# Sequence changes in a minibinder against a FAS1 domain-containing protein

The target was a FAS1 domain-containing protein from Actinomycetes.

Target sequence: MAQDPVATAASNNPLLSTLVTAVKQAGLVDTLNSAQNITVFAPTNDAFAKIPKADLDALLADKAKLTKVLTYHVTPERLAPDALAGTHKTLEGGDLTVTGTTPDFTVNGNSKVLCGNVRTANATVYIVDTVLMPAS

Starting binder sequence: SNYDEEILYDYMQVLFINFIIQAILKILIEKAEKKIDDGDGGDDDDDKKKLKKLKRARKIFERMFDENFENMRKLLKEMKKKKKNS

Structure prediction before any mutation:
């Protein structure tokens, strides 16, 4: 294991330690490790910074709208790179469309996959450079 | 300021990861409910106990999400005040 991106992300965000503690205190470590795999499209902090200020304000004023955006980043199936291209239904209910081939994938024509197939015990993660927005 | 924006984005990351945990719990809860509905006989009490634990855990993460979301809203409100005064 050359580098652990999860350990690096935790050291860069001190709020994550509270979340990790809550996972341990809820007794979820084994449960999450044995869960069926999902696919997550995880935006970078730079991707969050690209959200226009008016759109960010609207998301932060409306928890339901924020939740809808977050659910749009998750599919209930494991998508390896050879299955990533195509149309996939999200937990939000809407579809996302992935175009391209390894190593160059684009989601919804506007969000580039920067790093992919990062496997955790319970998820396959693709890092994206732009937040995915469902159709309103 | 630059450090206020970094804290804001740290909150957004925590909310995102919290929500991913909730999504996993939702999937596990749905599977456990299906198992009970399919009538898998002698393990029904254990399956119901597992389901209760999953639902309780989901409520914990929902509460944490709400608290972090409110803290993020307060931070954004303070950042807007600083912009008006500059």
């Amino acid at each position: 294991m050359a580098q652990d991106p999860v350990a690096t992300a935790a050291s860069n965000n001190p709020l994550l330690s509270t979340l990790v503690t809550a996972v341990k205190q809820a007794g979820l470590v084994d449960t999450l490790n044995s869960a069926q795999n999902i696919t997550v499209f995880a935006p970078t902090n730079d991707a969050f910074a690209k959200i226009p200020k008016a759109d960010l304000d609207a998301l932060l004023a409306d928890k339901a709208k924020l939740t809808k955006v977050l659910t749009y980043h998750v599919t209930p199936e494991r998508l390896a790179p050879d299955a990533l291209a195509g149309t996939h239904k999200t937990l939000e209910g809407g579809d996302l469309t992935v175009t391209g081939t390894t190593p160059d994938f684009t989601v919804n024509g506007n969000s580039k996959v920067l790093c992919g197939n990062v496997r955790t015990a319970n998820a396959t993660v693709y890092i994206v450079d732009t937040v995915l927005m469902p159709a309103s | 300021s630059n450090y206020d924006e970094e804290i804001l984005y740290d909150y957004m990351q925590v909310l995102f990861i919290n929500f991913i945990i909730q999504a996993i719990l939702k999937i596990l809860i749905e599977k456990a409910e299906k198992k009970i509905d399919d009538g898998d006989g002698g393990d029904d009490d254990d399956d119901k106990k597992k389901l209760k634990k999953l639902k309780r855990a989901r409520k914990i993460f929902e509460r944490m999400f709400d608290e972090n979301f409110e803290n993020m809203r307060k931070l954004l409100k303070e950042m807007k005040k600083k912009k008006k005064n500059s």

All structures and outcomes described here were computed predictions, and none was checked by experiment.

## D10N

The starting design served as the first reference, the best design so far against which a variant was compared. It could not be placed reliably on the target, so Asp10, in the binder's first helix, had no assignable partners. Changing it to asparagine made essentially no difference to predicted complex formation.

Asn10 lay against target Asn13 and hydrogen-bonded to it through the binder backbone. Such a bond needs no particular side chain, which may be why removing the charge offered little. The change was not kept.

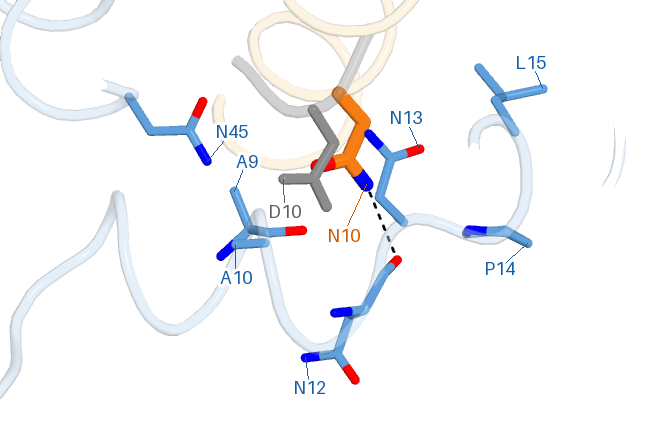
Binder change D10N, with the old side chain in gray, the new one in orange, and target residues including Asn13, Leu15 and Asn45 in blue. Each close-up shows one of several predicted models, with close polar atoms joined by dashes; the discussion ignores those that don't recur across predictions.

## K83Y

Binder Lys83, near the end of the second helix and without defined contacts, became tyrosine. Placed in the reference, K83Y seemed inconsequential for predicted binding. Tyr83 made no lasting contact with the target, so its ring probably had nothing to contribute, and lysine was retained.

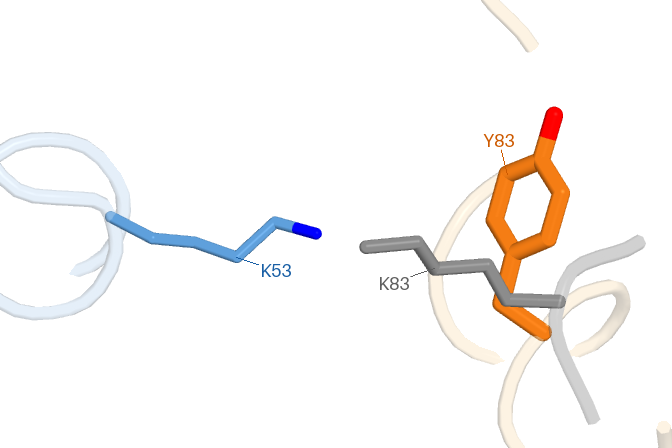
Binder change K83Y, shown with target Lys53.

## Y11H and F16N

Two aromatic residues of the binder's first helix, Tyr11 and Phe16, became histidine and asparagine. Neither had known partners in the reference. The variant was predicted to bind less avidly than the reference and was dropped. It also lacked a dependable binding mode, so contacts could not explain the loss or assign it to either change.

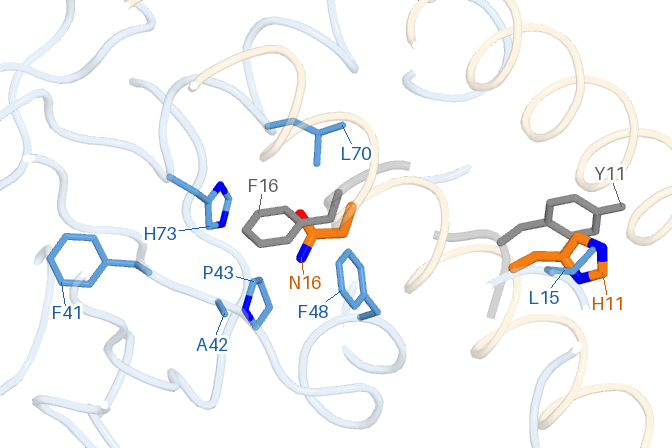
Binder changes Y11H and F16N, with target residues including Leu15, Pro43, Phe48 and Leu70.

## N18M and K31Q

In the binder's first helix, Asn18 became methionine and Lys31 became glutamine, both at positions with unresolved contacts. In the model, this variant bound about as strongly as the reference. Met18 rested on target Leu19, while Gln31 only grazed target Asn37. Methionine suits a leucine neighbor chemically, but the pair of changes showed no net benefit and was set aside.

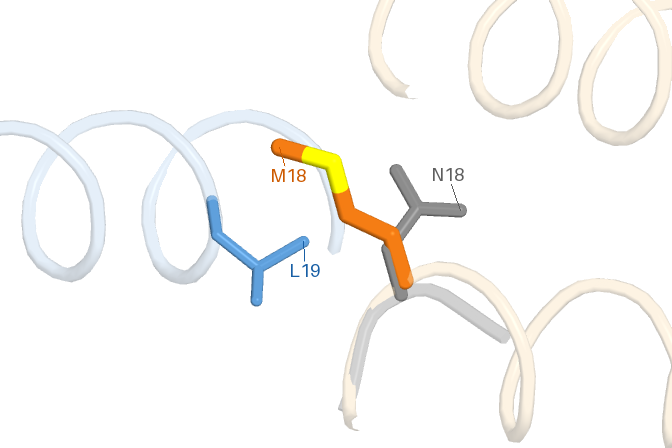
Binder change N18M, shown with target Leu19.

## I24L

Ile24, a first-helix binder residue with no established partners, was exchanged for its isomer leucine. In this binder, I24L did not appreciably alter predicted binding and was not adopted. The placement on the target remained uncertain, so the result said little about the preferred side-chain shape.

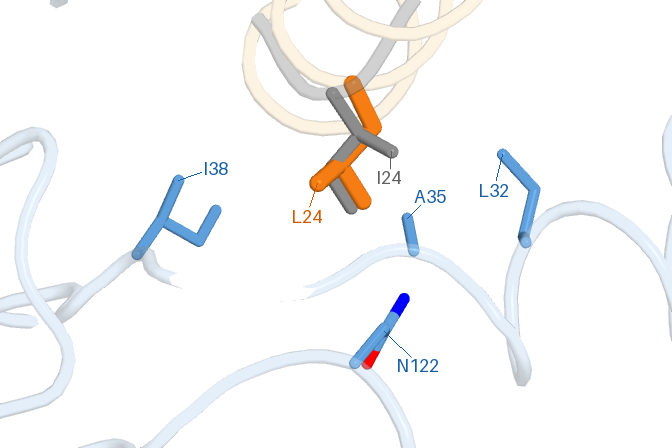
Binder change I24L, with target Leu32, Ala35, Ile38 and Asn122.

## D10E

Binder Asp10, its contacts still undefined, was lengthened to glutamate with the charge preserved. D10E rendered the modelled binder no more or less sticky toward the target. No reliable complex emerged in which to examine the longer side chain, and the reference stood.

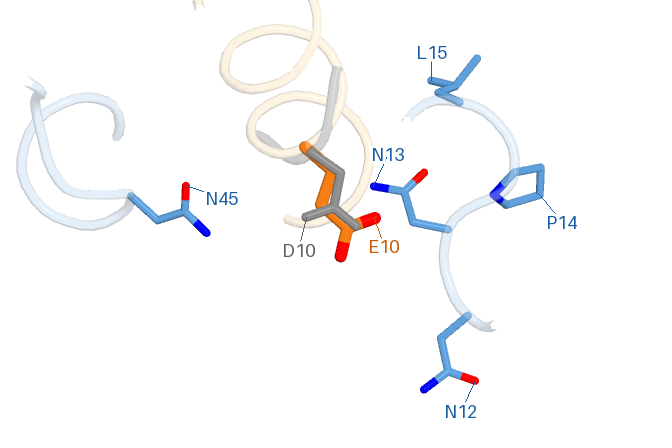
Binder change D10E, with target residues including Asn12, Asn13 and Asn45.

## V14E and F16T

Binder Val14 and Phe16, nonpolar first-helix residues with no assigned partners, became glutamate and threonine. The predicted consequence for complex formation was negligible, and neither change was kept. Neither design settled convincingly on the target, so this did not establish that an interface would tolerate these polar groups.

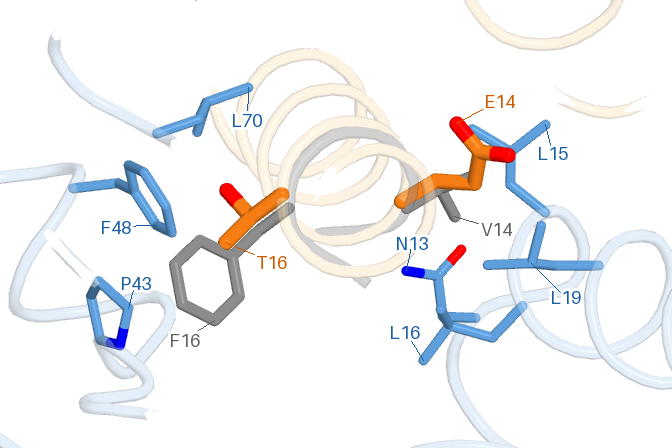
Binder changes V14E and F16T, with target residues including Leu15, Leu16, Phe48 and Leu70.

## I24T

Binder Ile24, still without resolved contacts, became the smaller, more polar threonine. When introduced into the reference, I24T appeared to have little bearing on computed binding. The variant again had no trustworthy orientation to interpret, and isoleucine stayed.

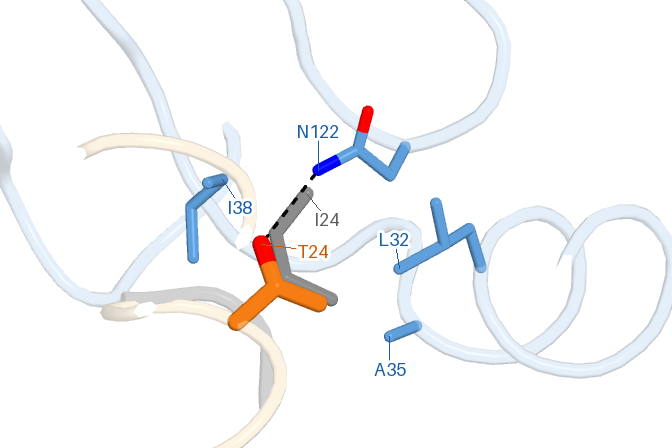
Binder change I24T, with target Leu32, Ala35, Ile38 and Asn122.

## K31R and L76Y

Binder Lys31 in the first helix became arginine, and Leu76 in the second became tyrosine. Neither original residue had identifiable partners. This variant was predicted to bind far more avidly than the reference, and it became the new reference with both changes carried forward.

The binder now took up a defined position. Tyr76 packed against target Leu56, Asp57 and Leu60 and hydrogen-bonded to Asp57, whereas Arg31 had no persistent target contact. Tyrosine plausibly suited this target helix because its ring can cover leucines while its hydroxyl can engage a carboxylate. The contacts pointed toward L76Y, but neither change was examined alone.

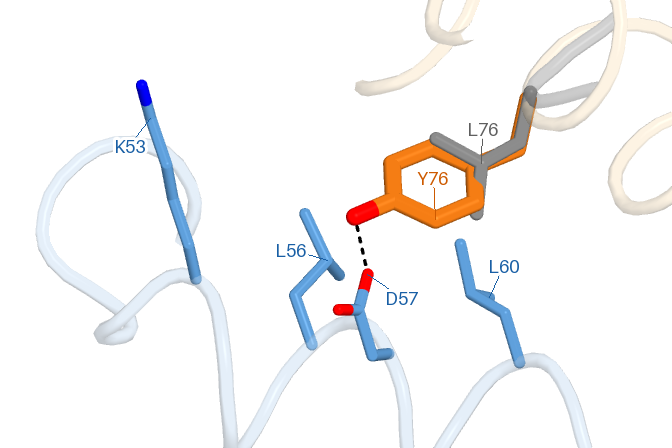
Binder change L76Y, with target Lys53, Leu56, Asp57 and Leu60.

## V14Y and F16S

Binder Val14, which touched target Leu15 and Leu16, became tyrosine. Binder Phe16, which sat among target Val40, Ala42, Pro43, Leu70 and His73, became serine. The variant seemed, by prediction, to bind about as strongly as the reference and was not kept.

Tyr14 retained both leucines and reached target Leu19, while Ser16 touched only target Phe48. Binder Phe19, Ala23 and Ile27 gained contacts with target Thr67, Val74 and Ile38, respectively, and binder Met64 lost target Thr18. The added packing may have offset the removal of the phenylalanine ring.

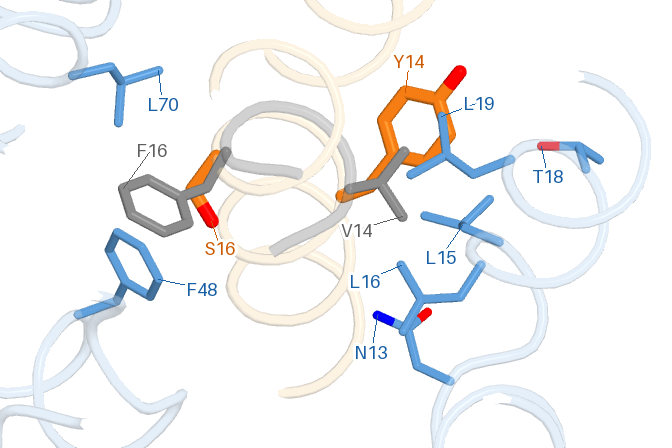
Binder changes V14Y and F16S, with target residues including Leu15, Leu16, Leu19 and Phe48.

## I17Y and K80Y

Tyrosine replaced both binder Ile17, which lay against target Leu16 and Leu19 from the first helix, and binder Lys80, which formed a salt bridge with target Asp57 from the second. In this binder, the pair reduced predicted binding and was discarded.

Tyr17 contacted target Val6 and Leu16 but no longer Leu19, and Tyr80 leaned on target Lys53. Binder Met64 also parted from target Thr18. The lost charge pairing, a poor fit of the larger ring among the leucines, or both could have been responsible.

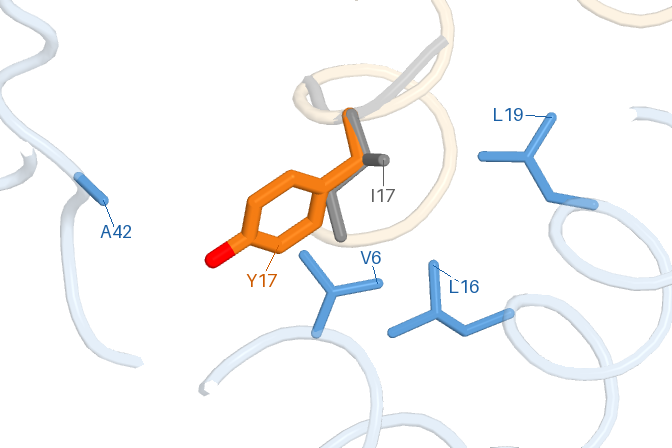
Binder change I17Y, with target Val6, Leu16, Leu19 and Ala42.

## R31L and M72I

Binder Arg31, which had no stable target partner, became leucine, and second-helix Met72, which touched target Leu60, became isoleucine. These changes left the binder about as sticky toward the target in the model, and the reference was unchanged.

Leu31 likewise found no steady partner, Ile72 preserved the contact with target Leu60, and binder Arg73 gained a hydrogen bond to that residue's backbone. This suggested that arginine was dispensable at position 31 and that either nonpolar side chain could serve at position 72.

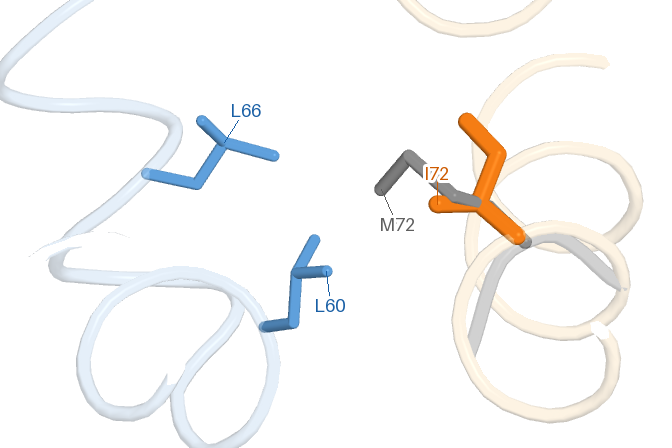
Binder change M72I, with target Leu60 and Leu66.

## M12E and I24L

Met12 in the binder's first helix, which packed against target Phe48 and Leu56, became glutamate. Binder Ile24, which touched target Leu32, Ile38 and Asn122, became leucine. The predicted consequence for complex formation was a large loss, and the variant was rejected.

The binder could no longer be positioned with confidence. A likely reason was the cost of burying a carboxylate against a nonpolar patch. I24L alone had been neutral, but only in a design with no defined interface, so a contribution from it could not be excluded.

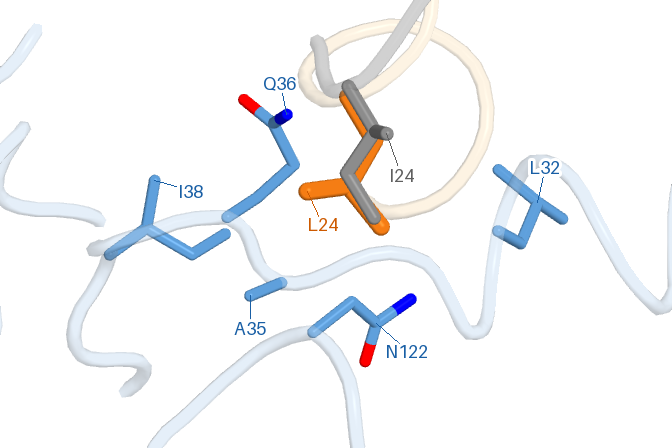
Binder change I24L, with target residues including Leu32, Gln36, Ile38 and Asn122.

## L15Y

Leu15 in the binder's first helix, which only brushed target Leu66 and Leu70, became tyrosine. Placed in the reference, L15Y appeared favorable to predicted binding, and this variant became the reference.

Tyr15 packed against both target leucines, although binder Ile24 lost its contact with target Ile38. As the sole change, L15Y could be credited with the gain. The longer aromatic side chain probably filled space that leucine had left open.

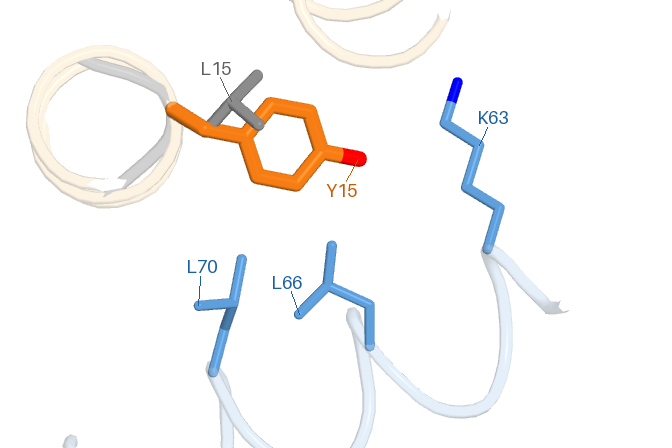
Binder change L15Y, with target Lys63, Leu66 and Leu70.

## F19L and A23I

Binder Phe19, which rested on target Leu70 and Thr71, became leucine. Binder Ala23, one turn along the first helix and without a steady target contact, became isoleucine. The variant was expected to bind more avidly than the reference, and both changes were carried forward.

Binder Leu19 contacted target Thr67 and Leu70, and Ile23 reached target Val74 and Leu91. Binder Gln13 traded its hydrogen bond to target Asn13 for bonds to target Asn45 and the Pro43 backbone, and it also met target Phe48. Binder Asp10 lost its backbone bond to target Asn13, and binder Phe65 left target Leu70. Isoleucine may have extended the nonpolar interface while the smaller leucine let the helix resettle, but their effects were not separated.

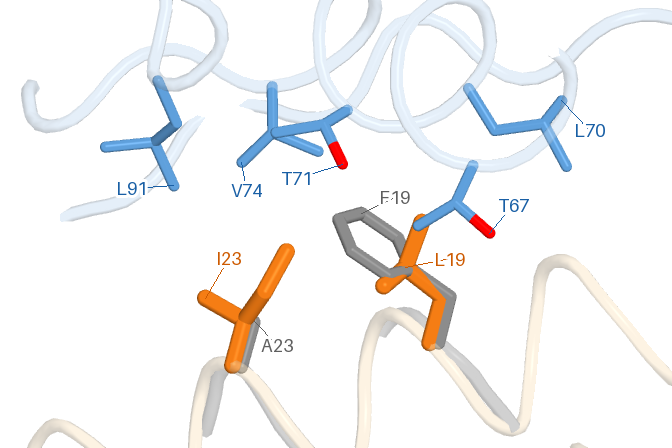
Binder changes F19L and A23I, with target Thr67, Leu70, Thr71, Val74 and Leu91.

## L19K and I24T

Binder Leu19, lying on target Thr67 and Leu70, became lysine. Binder Ile24, which in this reference touched target Leu32, Gln36, Ile38 and Asn122, became threonine. The variant was computed to bind far less strongly than the reference and was not kept.

Lys19 retained the same neighbors, placing a charged residue beside target Leu70, while Thr24 kept only target Leu32. Binder Phe65 lost target Lys63 and Thr67. Binder Asp10 regained its backbone bond to target Asn13 and binder Leu28 reached target Ala35, evidently without compensating. Partial burial of the lysine, thinner packing at position 24, or both probably caused the decline.

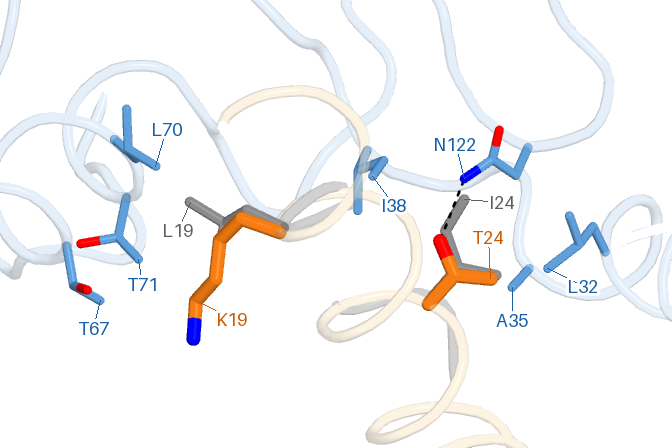
Binder changes L19K and I24T, with target residues including Leu32, Ile38, Thr67, Leu70 and Asn122.

## The design carrying L15Y, F19L, A23I, K31R and L76Y

The best design overall combined these five changes. It had a confidently modelled interface and was predicted to bind far better than the starting design.

Final binder sequence: SNYDEEILYDYMQVYFINLIIQIILKILIERAEKKIDDGDGGDDDDDKKKLKKLKRARKIFERMFDENFENMRKLYKEMKKKKKNS

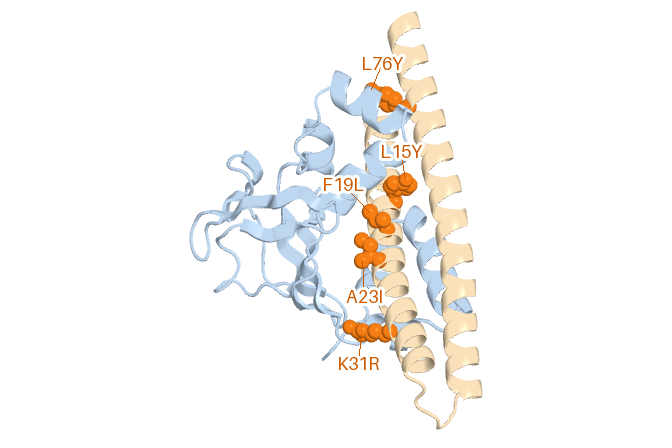
The whole final complex, with the target in pale blue, the binder in pale orange, and side chains that differ from the start as orange spheres.

The predictions favored a largely nonpolar first helix spread across the target's leucine-rich surface. Binder Met12 covered target Phe48 and Leu56, binder Val14 and Ile17 met target Leu16 and Leu19, and binder Ile24 lay against target Leu32 and Ile38. The clearest single preference was for tyrosine over leucine at binder position 15, where it packed against target Leu66 and Leu70 and, in the final complex, hydrogen-bonded to target Thr67. Aliphatic side chains at binder positions 19 and 23 were favored as a pair. Binder Phe16 was well surrounded, yet replaceable by serine when V14Y accompanied it.

On the second helix, binder Phe61, Met64, Phe65 and Phe69 added packing, although these positions were never varied. Polar groups fitted where they had partners: binder Gln13 with target Asn45 and Pro43, binder Asp66 with target Lys63, and binder Tyr76 and Lys80 with target Asp57.

The predictions disfavored the pairs Y11H with F16N and I17Y with K80Y, and they strongly disfavored those that combined a charge at binder position 12 or 19 with replacement of Ile24. Overall, they favored filling the target's nonpolar patches with well-fitted aliphatic or aromatic side chains, offering target Asp57 a hydrogen-bond donor and a positive charge, and keeping charged groups off the nonpolar core of the interface.